Reading an antibody interface on an actinomycete cupin

An aspartate in a proline-rich loop marked the site where an antibody Fv was modelled against its target, a cupin from Actinomycetes. Every structure and outcome described here was computed, and none was confirmed by experiment.

Target sequence: MLNCTRIYADDQGAARFEDIRIPMTPEEPGPETLSVSEVFGASGLIFARAVAGGGHPDQPEPRRALGIVLAGSSEISASGETRTFTTGDILLIEDTEGVGHSSRTADGFLVALAILDPPR

Starting Fv: VH: QVQLVQSGAEVKKPGSSVKVSCKASGGTFSASRISWVRQAPGQGLEYLGYIIPLKDTANYNEKFKGRVTITADKSTSTAYMELSSLRSEDTAVYYCAREIFKKKGQTELAFVWGQGTMVTVSS VL: DVVMTQSPLSLPVTLGQPASISCRSSQSLLFLGLYDLLNWFQQRPGQSPRRLIYKGSNRASGVPDRFSGSGSGTDFTLKISRVEAEDVGVYYCMQGLAVPPTFGQGTKLEIK

Folding the sequences together gives this model.
């Protein structure tokens, strides 16, 4: 299992955090050295960097994204709850409506964002 | 219709405080951004900060060094901006502005401004 | 803070002629590679501002189609295809990507 933080919009339009796990399954039954996740269909990949003191105001995401923190840290605020994300953390960003989330970095932040295909 | 009605003009002495109200009608108050912007006579627009009532969290322009406080009252659909330690250079028209966030199935709706509140700081 | 620079600051225009206003940002306003968090506002004499354009190029509801926004990243343009008497006023760009949001200096449009 791979830990991931989901950000989504509730029915009032508030962005919320949800702790989820991405299933990691062995390719075959029995003792295994390799486990894999499902395939995530994506239309693009963006690298986003914020310098110290940077970030963004509350804004919904127009499309679903999977974020992987490559360096630094960011505080992300959703509905009065703030969480810190750092290197190796994985985010499933799905607050595509409502008020969205904001972010701030004290020391700088680098993230890879896979722009996910719409759910089928 | 979406409207914002602000409190009336105020004349203040240096060192005092002013609290301007901004009453919203129409649309969803809680899922809005209520921004405060000022305009000194003959000058351009300057952003003070915003609040999202659903989050009940305000964000401020650091230029004001903690002199500004922005709050919202969901029960009355009213936002407030308080500016303390007033100086003559704080003389301006103070606007609130409201951006309604997208609901399910809608694109961006409205971005409306209040009528403005003149605050005059003089000795 | 993100600096927004408008040009020209004063724009005299003959009625019926086109007008063009430039806005430059000190950093890219492109949000997640998808759209620019850039607004254009109009303030008529003695009135509150109103939004003309959002996300760089989208006309707000009720705005005549003679107004158009273009550009991306750091360079943006507001165009009025045929200036009318009611278009007199000051035009501001504003970025909404970084905190605090910031405005350009304004462009005063006048009929000559």
């Amino acid at each position: 299992m791979l830990n991931c933080t989901r950000i989504y919009a509730d029915d009032q339009g508030a962005a919320r955090f949800e702790d989820i796990r991405i299933p990691m399954t062995p390719e075959e039954p029995g003792p295994e050295t390799l486990s894999v996740s499902e395939v995530f269909g994506a239309s693009g990949l963006i690298f986003a960097r914020a310098v110290a003191g940077g970030g963004h105001p509350d804004q919904p995401e127009p499309r679903r994204a999977l974020g992987i923190v490559l360096a630094g840290s960011s505080e992300i605020s959703a509905s009065g709850e703030t969480r810190t994300f750092t290197t190796g953390d994985i985010l499933l960003i799905e607050d595509t409506e409502g008020v969205g989330h904001s972010s701030r970095t004290a020391d700088g932040f680098l993230v890879a964002l896979a722009i996910l295909d719409p759910p089928r | 219709q979406v409207q914002l009605v602000q409190s009336g003009a105020e004349v203040k002495k240096p060192g005092s405080s002013v609290k301007v109200s901004c009453k919203a009608s129409g649309g969803t108050f809680s899922a809005s951004r209520i921004s405060w912007v000022r305009q000194a006579p003959g000058q351009g627009l300057e952003y003070l900060g915003y609040i999202i009532p659903l989050k009940d969290t305000a964000n401020y322009n650091e230029k004001f060094k903690g002199r500004v406080t922005i709050t919202a009252d969901k029960s009355t659909s009213t936002a407030y901006m308080e500016l303390s330690s007033l100086r003559s250079e704080d003389t301006a028209v103070y606007y609130c502005a409201r951006e309604i966030f997208k609901k399910k199935g809608q694109t961006e709706l409205a971005f409306v401004w209040g009528q403005g509140t003149m605050v005059t700081v003089s000795s | 803070d993100v600096v927004m620079t408008q040009s020209p600051l004063s724009l005299p225009v003959t009625l019926g002629q086109p007008a063009s206003i430039s806005c430059r940002s000190s950093q890219s306003l492109l949000f997640l590679g998808l759209y620019d968090l850039l607004n254009w506002f109009q303030q008529r004499p003695g009135q509150s501002p109103r939004r003309l354009i959002y996300k760089g190029s989208n006309r707000a509801s009720g705005v005549p189609d003679r107004f158009s926004g273009s550009g991306s990243g750091t360079d943006f343009t507001l165009k009025i295809s045929r200036v009318e008497a009611e278009d007199v006023g000051v035009y501001y760009c504003m970025q909404g990507l970084a905190v605090p949001p910031t405005f350009g200096q304004g462009t005063k449009l006048e009929i000559k």

Residues were numbered sequentially along each chain, not by an antibody scheme. The aspartate, target Asp58, was surrounded by VH Arg33, Tyr50, Ile52 and Lys55. CDR-H3 lay along target Glu97 to Val99, while CDR-L1 met the stretch from target His56 to Arg63. Each candidate was made from the running best and replaced it only when predicted to be better.

With VH I52N, predicted engagement of the target waned sharply. Ile52, in CDR-H2, had rested against target Asp58 and Val99, and the asparagine variant could not be placed reliably. A polar amide was probably a poor substitute for a hydrocarbon beside the valine.

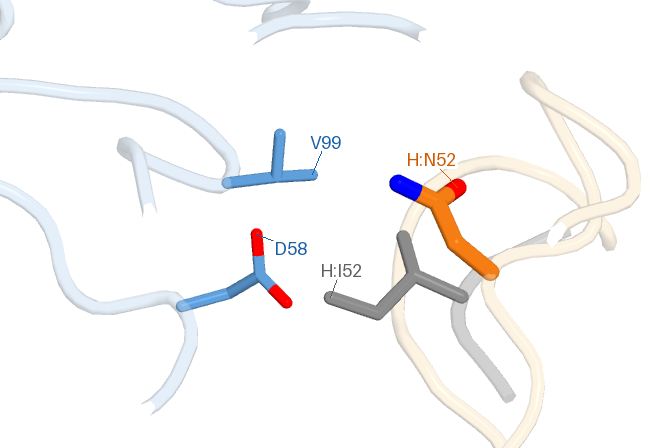
VH I52N overlaid on the earlier pose, with the old side chain in gray, the new one in orange and target Asp58 and Val99 in blue. Each close-up shows one of several predicted models, with close polar atoms joined by dashes; only those that persist from model to model count as bonds in the text.

For VH K103V, the computed verdict was beneficial. In CDR-H3, Lys103 had only grazed target Glu97, whereas valine settled against target Gly13. Glycine leaves its backbone exposed, which may have suited a short, branched side chain. VH Tyr50 also gained packing on target Asp58, VL Val99 took over from VL Phe31 at target His56, and VH Lys104 lost its backbone hydrogen bond to target Glu97. This candidate became the running best.

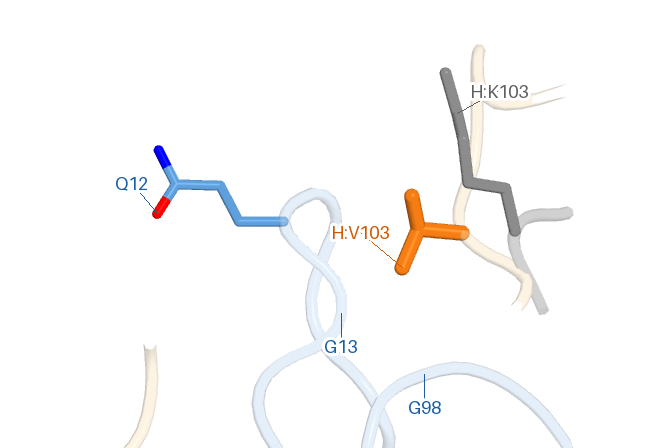
VH K103V with target Gln12, Gly13 and Gly98.

Predicted affinity after VH I52Y stood far below that of the running best. The isoleucine's fit against target Asp58 and Val99 gave way to a complex with no dependable arrangement. Since both a small amide and a large aromatic fared badly, the position appeared to need a compact aliphatic group.

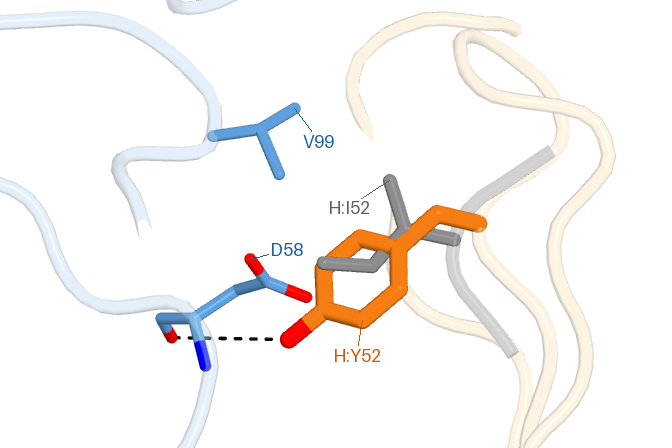
VH I52Y with target Asp58 and Val99.

Modelled engagement by the candidate pairing VH R33H with VH K104L fell steeply. Arg33, in CDR-H1, had hydrogen-bonded to the backbone of target Asp58, and Lys104, in CDR-H3, had formed a salt bridge with target Asp11. No trustworthy pose remained. Losing either polar link could have mattered, and this candidate could not separate them.

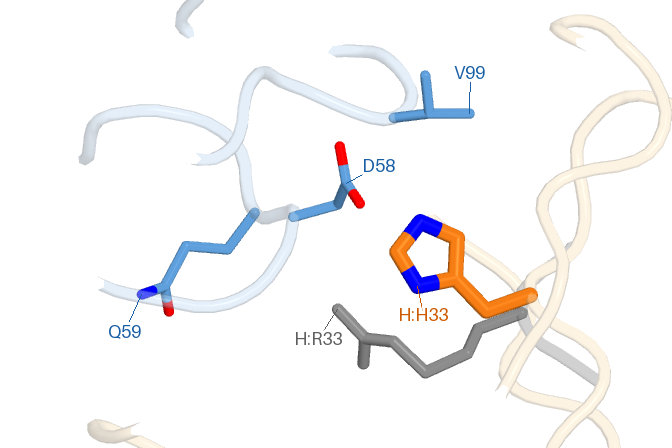
VH R33H overlaid on the earlier pose, with target Asp58, Gln59 and Val99.

The prediction for VL L34A came out beneficial. This CDR-L1 leucine had leaned on target Pro62 and Arg63, and alanine kept only the proline contact. Nearby, however, VL Leu32 gained a backbone hydrogen bond to Arg63, suggesting that less bulk let the loop seat better. VL Leu37 picked up target Gln59 and VH Val103 reached target Gln12, while VL Val99 left target His56. The mutation was carried forward with VH K103V.

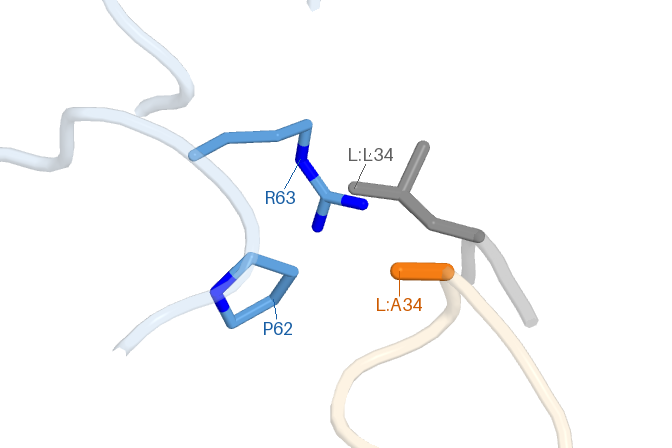
VL L34A with target Pro62 and Arg63.

Expected affinity after VL F31T lay below that of the running best. The CDR-L1 phenylalanine had spanned target His56, Gln59 and Pro62, but threonine merely brushed His56. A broad ring was presumably needed to cover that much of the loop.

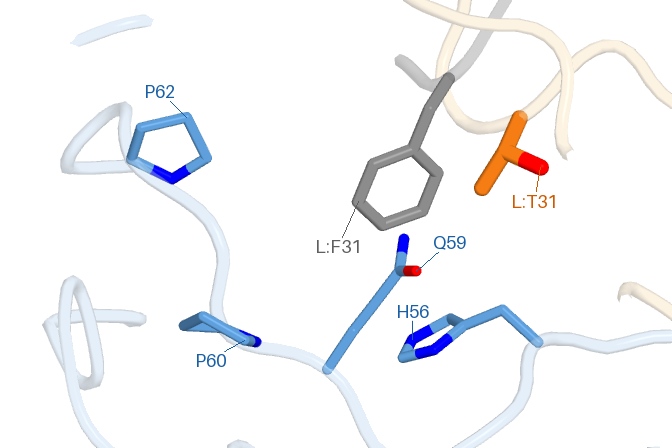
VL F31T with target His56, Gln59, Pro60 and Pro62.

Predicted engagement by the VH F111Y candidate persisted essentially unchanged. Neither residue at this CDR-H3 position made lasting contact with the target, so the added hydroxyl apparently had nothing there to act on. Phenylalanine stayed.

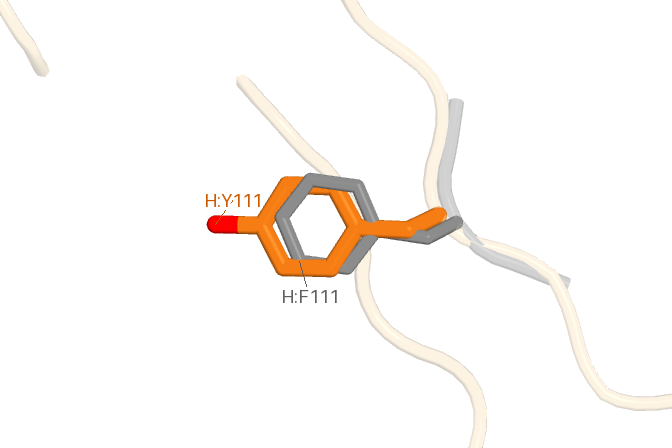
VH F111Y, with no target residue near enough to be drawn.

For VL L97H with VL A98S, the computed verdict was inconsequential. In CDR-L3, histidine skimmed target Gly55, His56 and Pro57 as leucine had, and serine lightly touched Gly55 and Pro57 where alanine had made no regular contact. VH Asn59 gained a hydrogen bond to target Arg104, while VH Val103 lost target Gln12 and Gly13. These shifts may have cancelled, and neither mutation was kept.

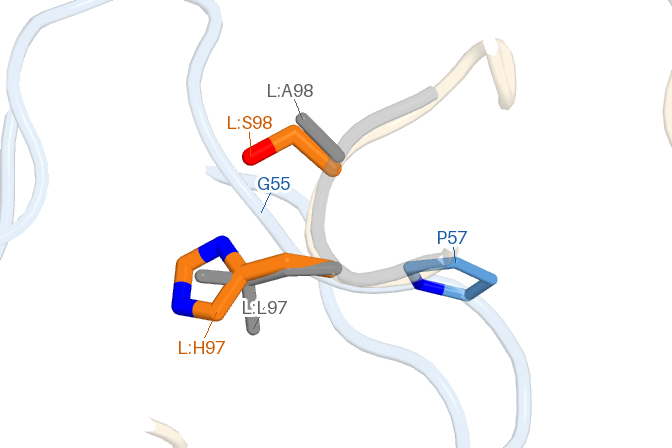
VL L97H and VL A98S with target Gly55 and Pro57.

Modelled affinity after VL F31V with VL Y35V stood far below that of the running best. In CDR-L1, Val31 held none of the ring's contacts with target His56, Gln59 and Pro62, while Val35 still met Pro62 as tyrosine had. VL Ala34 also lost that proline, although VL Leu32 gained target Leu113. The earlier threonine result implicated position 31, but the share owed to position 35 remained unknown.

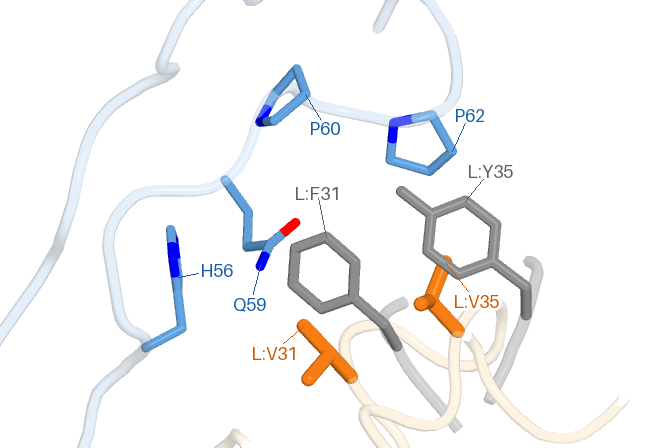
VL F31V and VL Y35V with target His56, Gln59, Pro60 and Pro62.

With VL G96V, computed engagement held about steady. The CDR-L3 glycine had scarcely reached target Pro57, and valine made only glancing contact with Pro57 and Gln59. VL Leu32 gained target Leu113 as VL Leu37 lost target Gln59. The extra bulk seemed to be tolerated without finding a useful surface, and it was not retained.

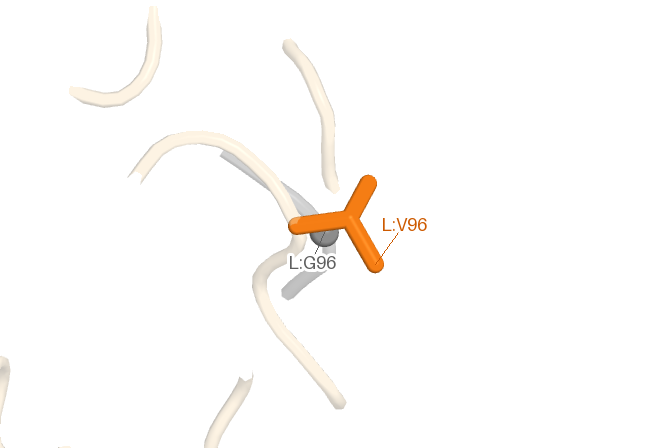
VL G96V, with no target residue near enough to be drawn.

The prediction for VH R33T with VL L37P was strongly detrimental. Arg33 had bonded to the backbone of target Asp58 and Leu37 had lain against target Gln59, but the variant's placement was uncertain. Threonine lacks arginine's reach, and proline could have distorted CDR-L1, so either or both may have been responsible.

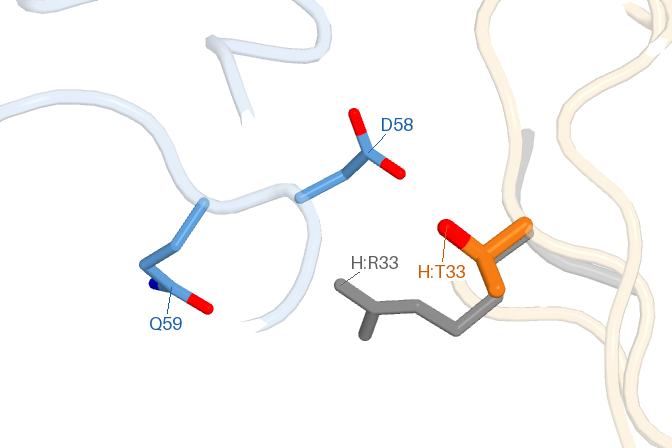
VH R33T overlaid on the earlier pose, with target Asp58 and Gln59.

Predicted affinity after VH R33H alone stood below that of the running best. The hydrogen bond to the backbone of target Asp58 disappeared, and histidine, probably too short, found no stable contact. The drop was milder than when VH K104L accompanied it, hinting that the lysine also contributed, although the running best had changed in between.

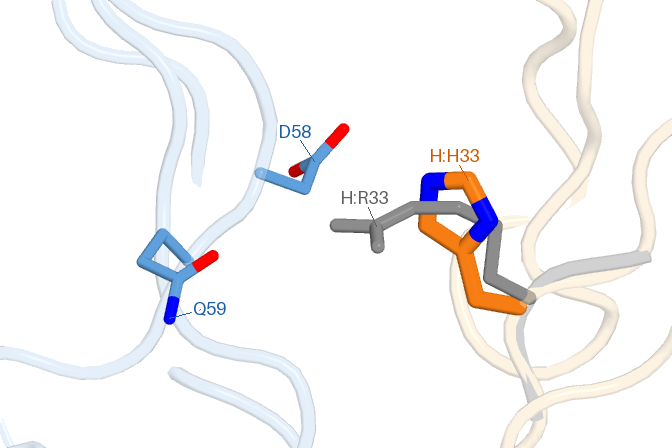
VH R33H with target Asp58 and Gln59.

Modelled engagement by the candidate combining VL L37N and VL P101F intensified. In CDR-L3, Pro101 had made no consistent contact, whereas phenylalanine lay against target Pro57. In CDR-L1, asparagine only brushed target Gln59, where leucine had packed. VL Leu32 gained target Leu113, while VL Tyr35 and Val99 lost their packing on target Pro62 and Pro57, respectively. Aromatic rings pair well with proline, which offered a plausible explanation, but neither mutation was tested alone. Both joined the running best.

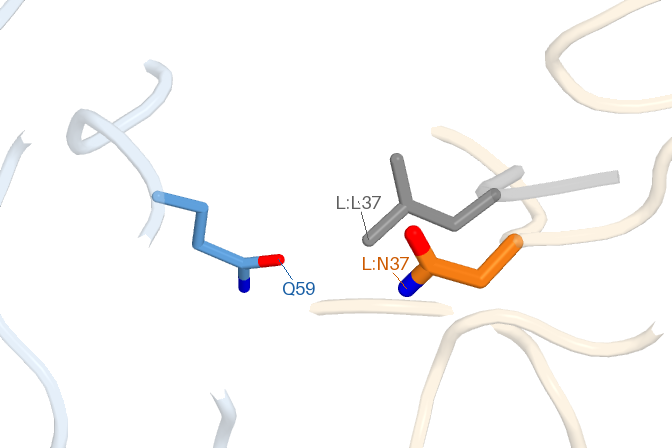
VL L37N with target Gln59.

For VL Y35F, the predicted effect was inconsequential. Tyrosine had by then only skirted target Gln59, Pro60 and Pro62. Phenylalanine sat more firmly on Pro62, but VL Phe31 lost Gln59, perhaps an even trade. Tyrosine stayed.

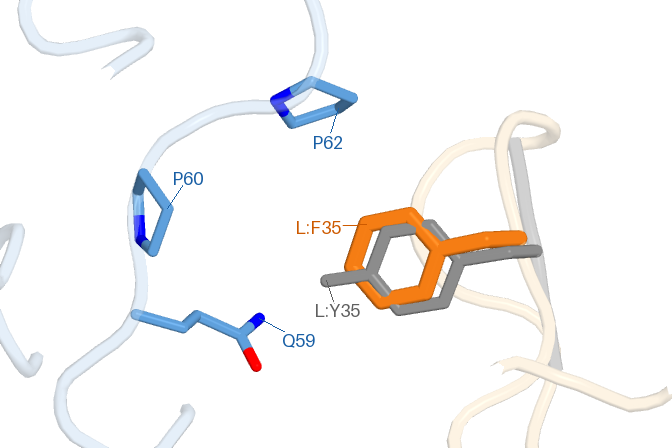
VL Y35F with target Gln59, Pro60 and Pro62.

Expected affinity after VH Y50R fell far below that of the running best. The CDR-H2 tyrosine had pressed against target Pro57 and Asp58 and hydrogen-bonded to both the backbone and side chain of the aspartate. Arginine kept only the backbone bond, and VL Leu32 lost target Leu113. Despite the opposite charges, no salt bridge with Asp58 appeared, so the fit of the ring and its hydroxyl seemed to matter more than charge.

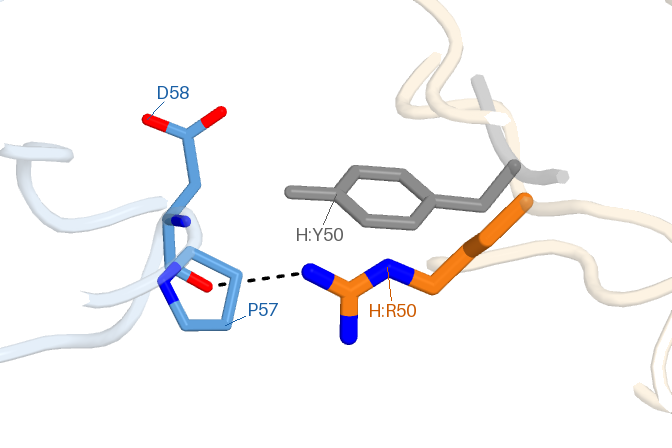
VH Y50R with target Pro57 and Asp58.

The overall best design carried VH K103V and VL L34A, L37N and P101F. It was predicted to be far better than the start, and its interface was modelled with confidence.

Final Fv: VH: QVQLVQSGAEVKKPGSSVKVSCKASGGTFSASRISWVRQAPGQGLEYLGYIIPLKDTANYNEKFKGRVTITADKSTSTAYMELSSLRSEDTAVYYCAREIFKVKGQTELAFVWGQGTMVTVSS VL: DVVMTQSPLSLPVTLGQPASISCRSSQSLLFLGAYDNLNWFQQRPGQSPRRLIYKGSNRASGVPDRFSGSGSGTDFTLKISRVEAEDVGVYYCMQGLAVPFTFGQGTKLEIK

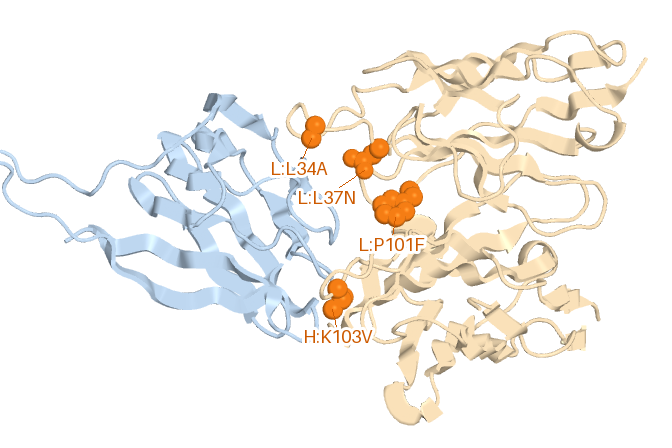
The whole final complex, with the target in pale blue, the binder in pale orange and side chains that differ from the start as orange spheres.

The predictions favored a binder that enclosed target Asp58, with a long hydrogen-bond donor at VH Arg33, a hydroxyl-bearing ring at VH Tyr50 and a compact aliphatic side chain at VH Ile52. VH Lys55, Lys102 and Lys104 formed salt bridges with target Asp58, Glu97 and Asp11, respectively, and VH Leu54 and Phe101 covered target Val99, though none of these was varied alone.

Around that core, the predictions favored an aromatic ring at VL Phe31, small nonpolar side chains at VH Val103 and VL Ala34, and VL Phe101 on target Pro57 in combination with VL Asn37. They argued against shortening VH Arg33, putting a polar or bulky residue in place of VH Ile52, and giving up the rings of VH Tyr50 or VL Phe31. Mutations whose new side chains stayed at the fringe of the target made little predicted difference.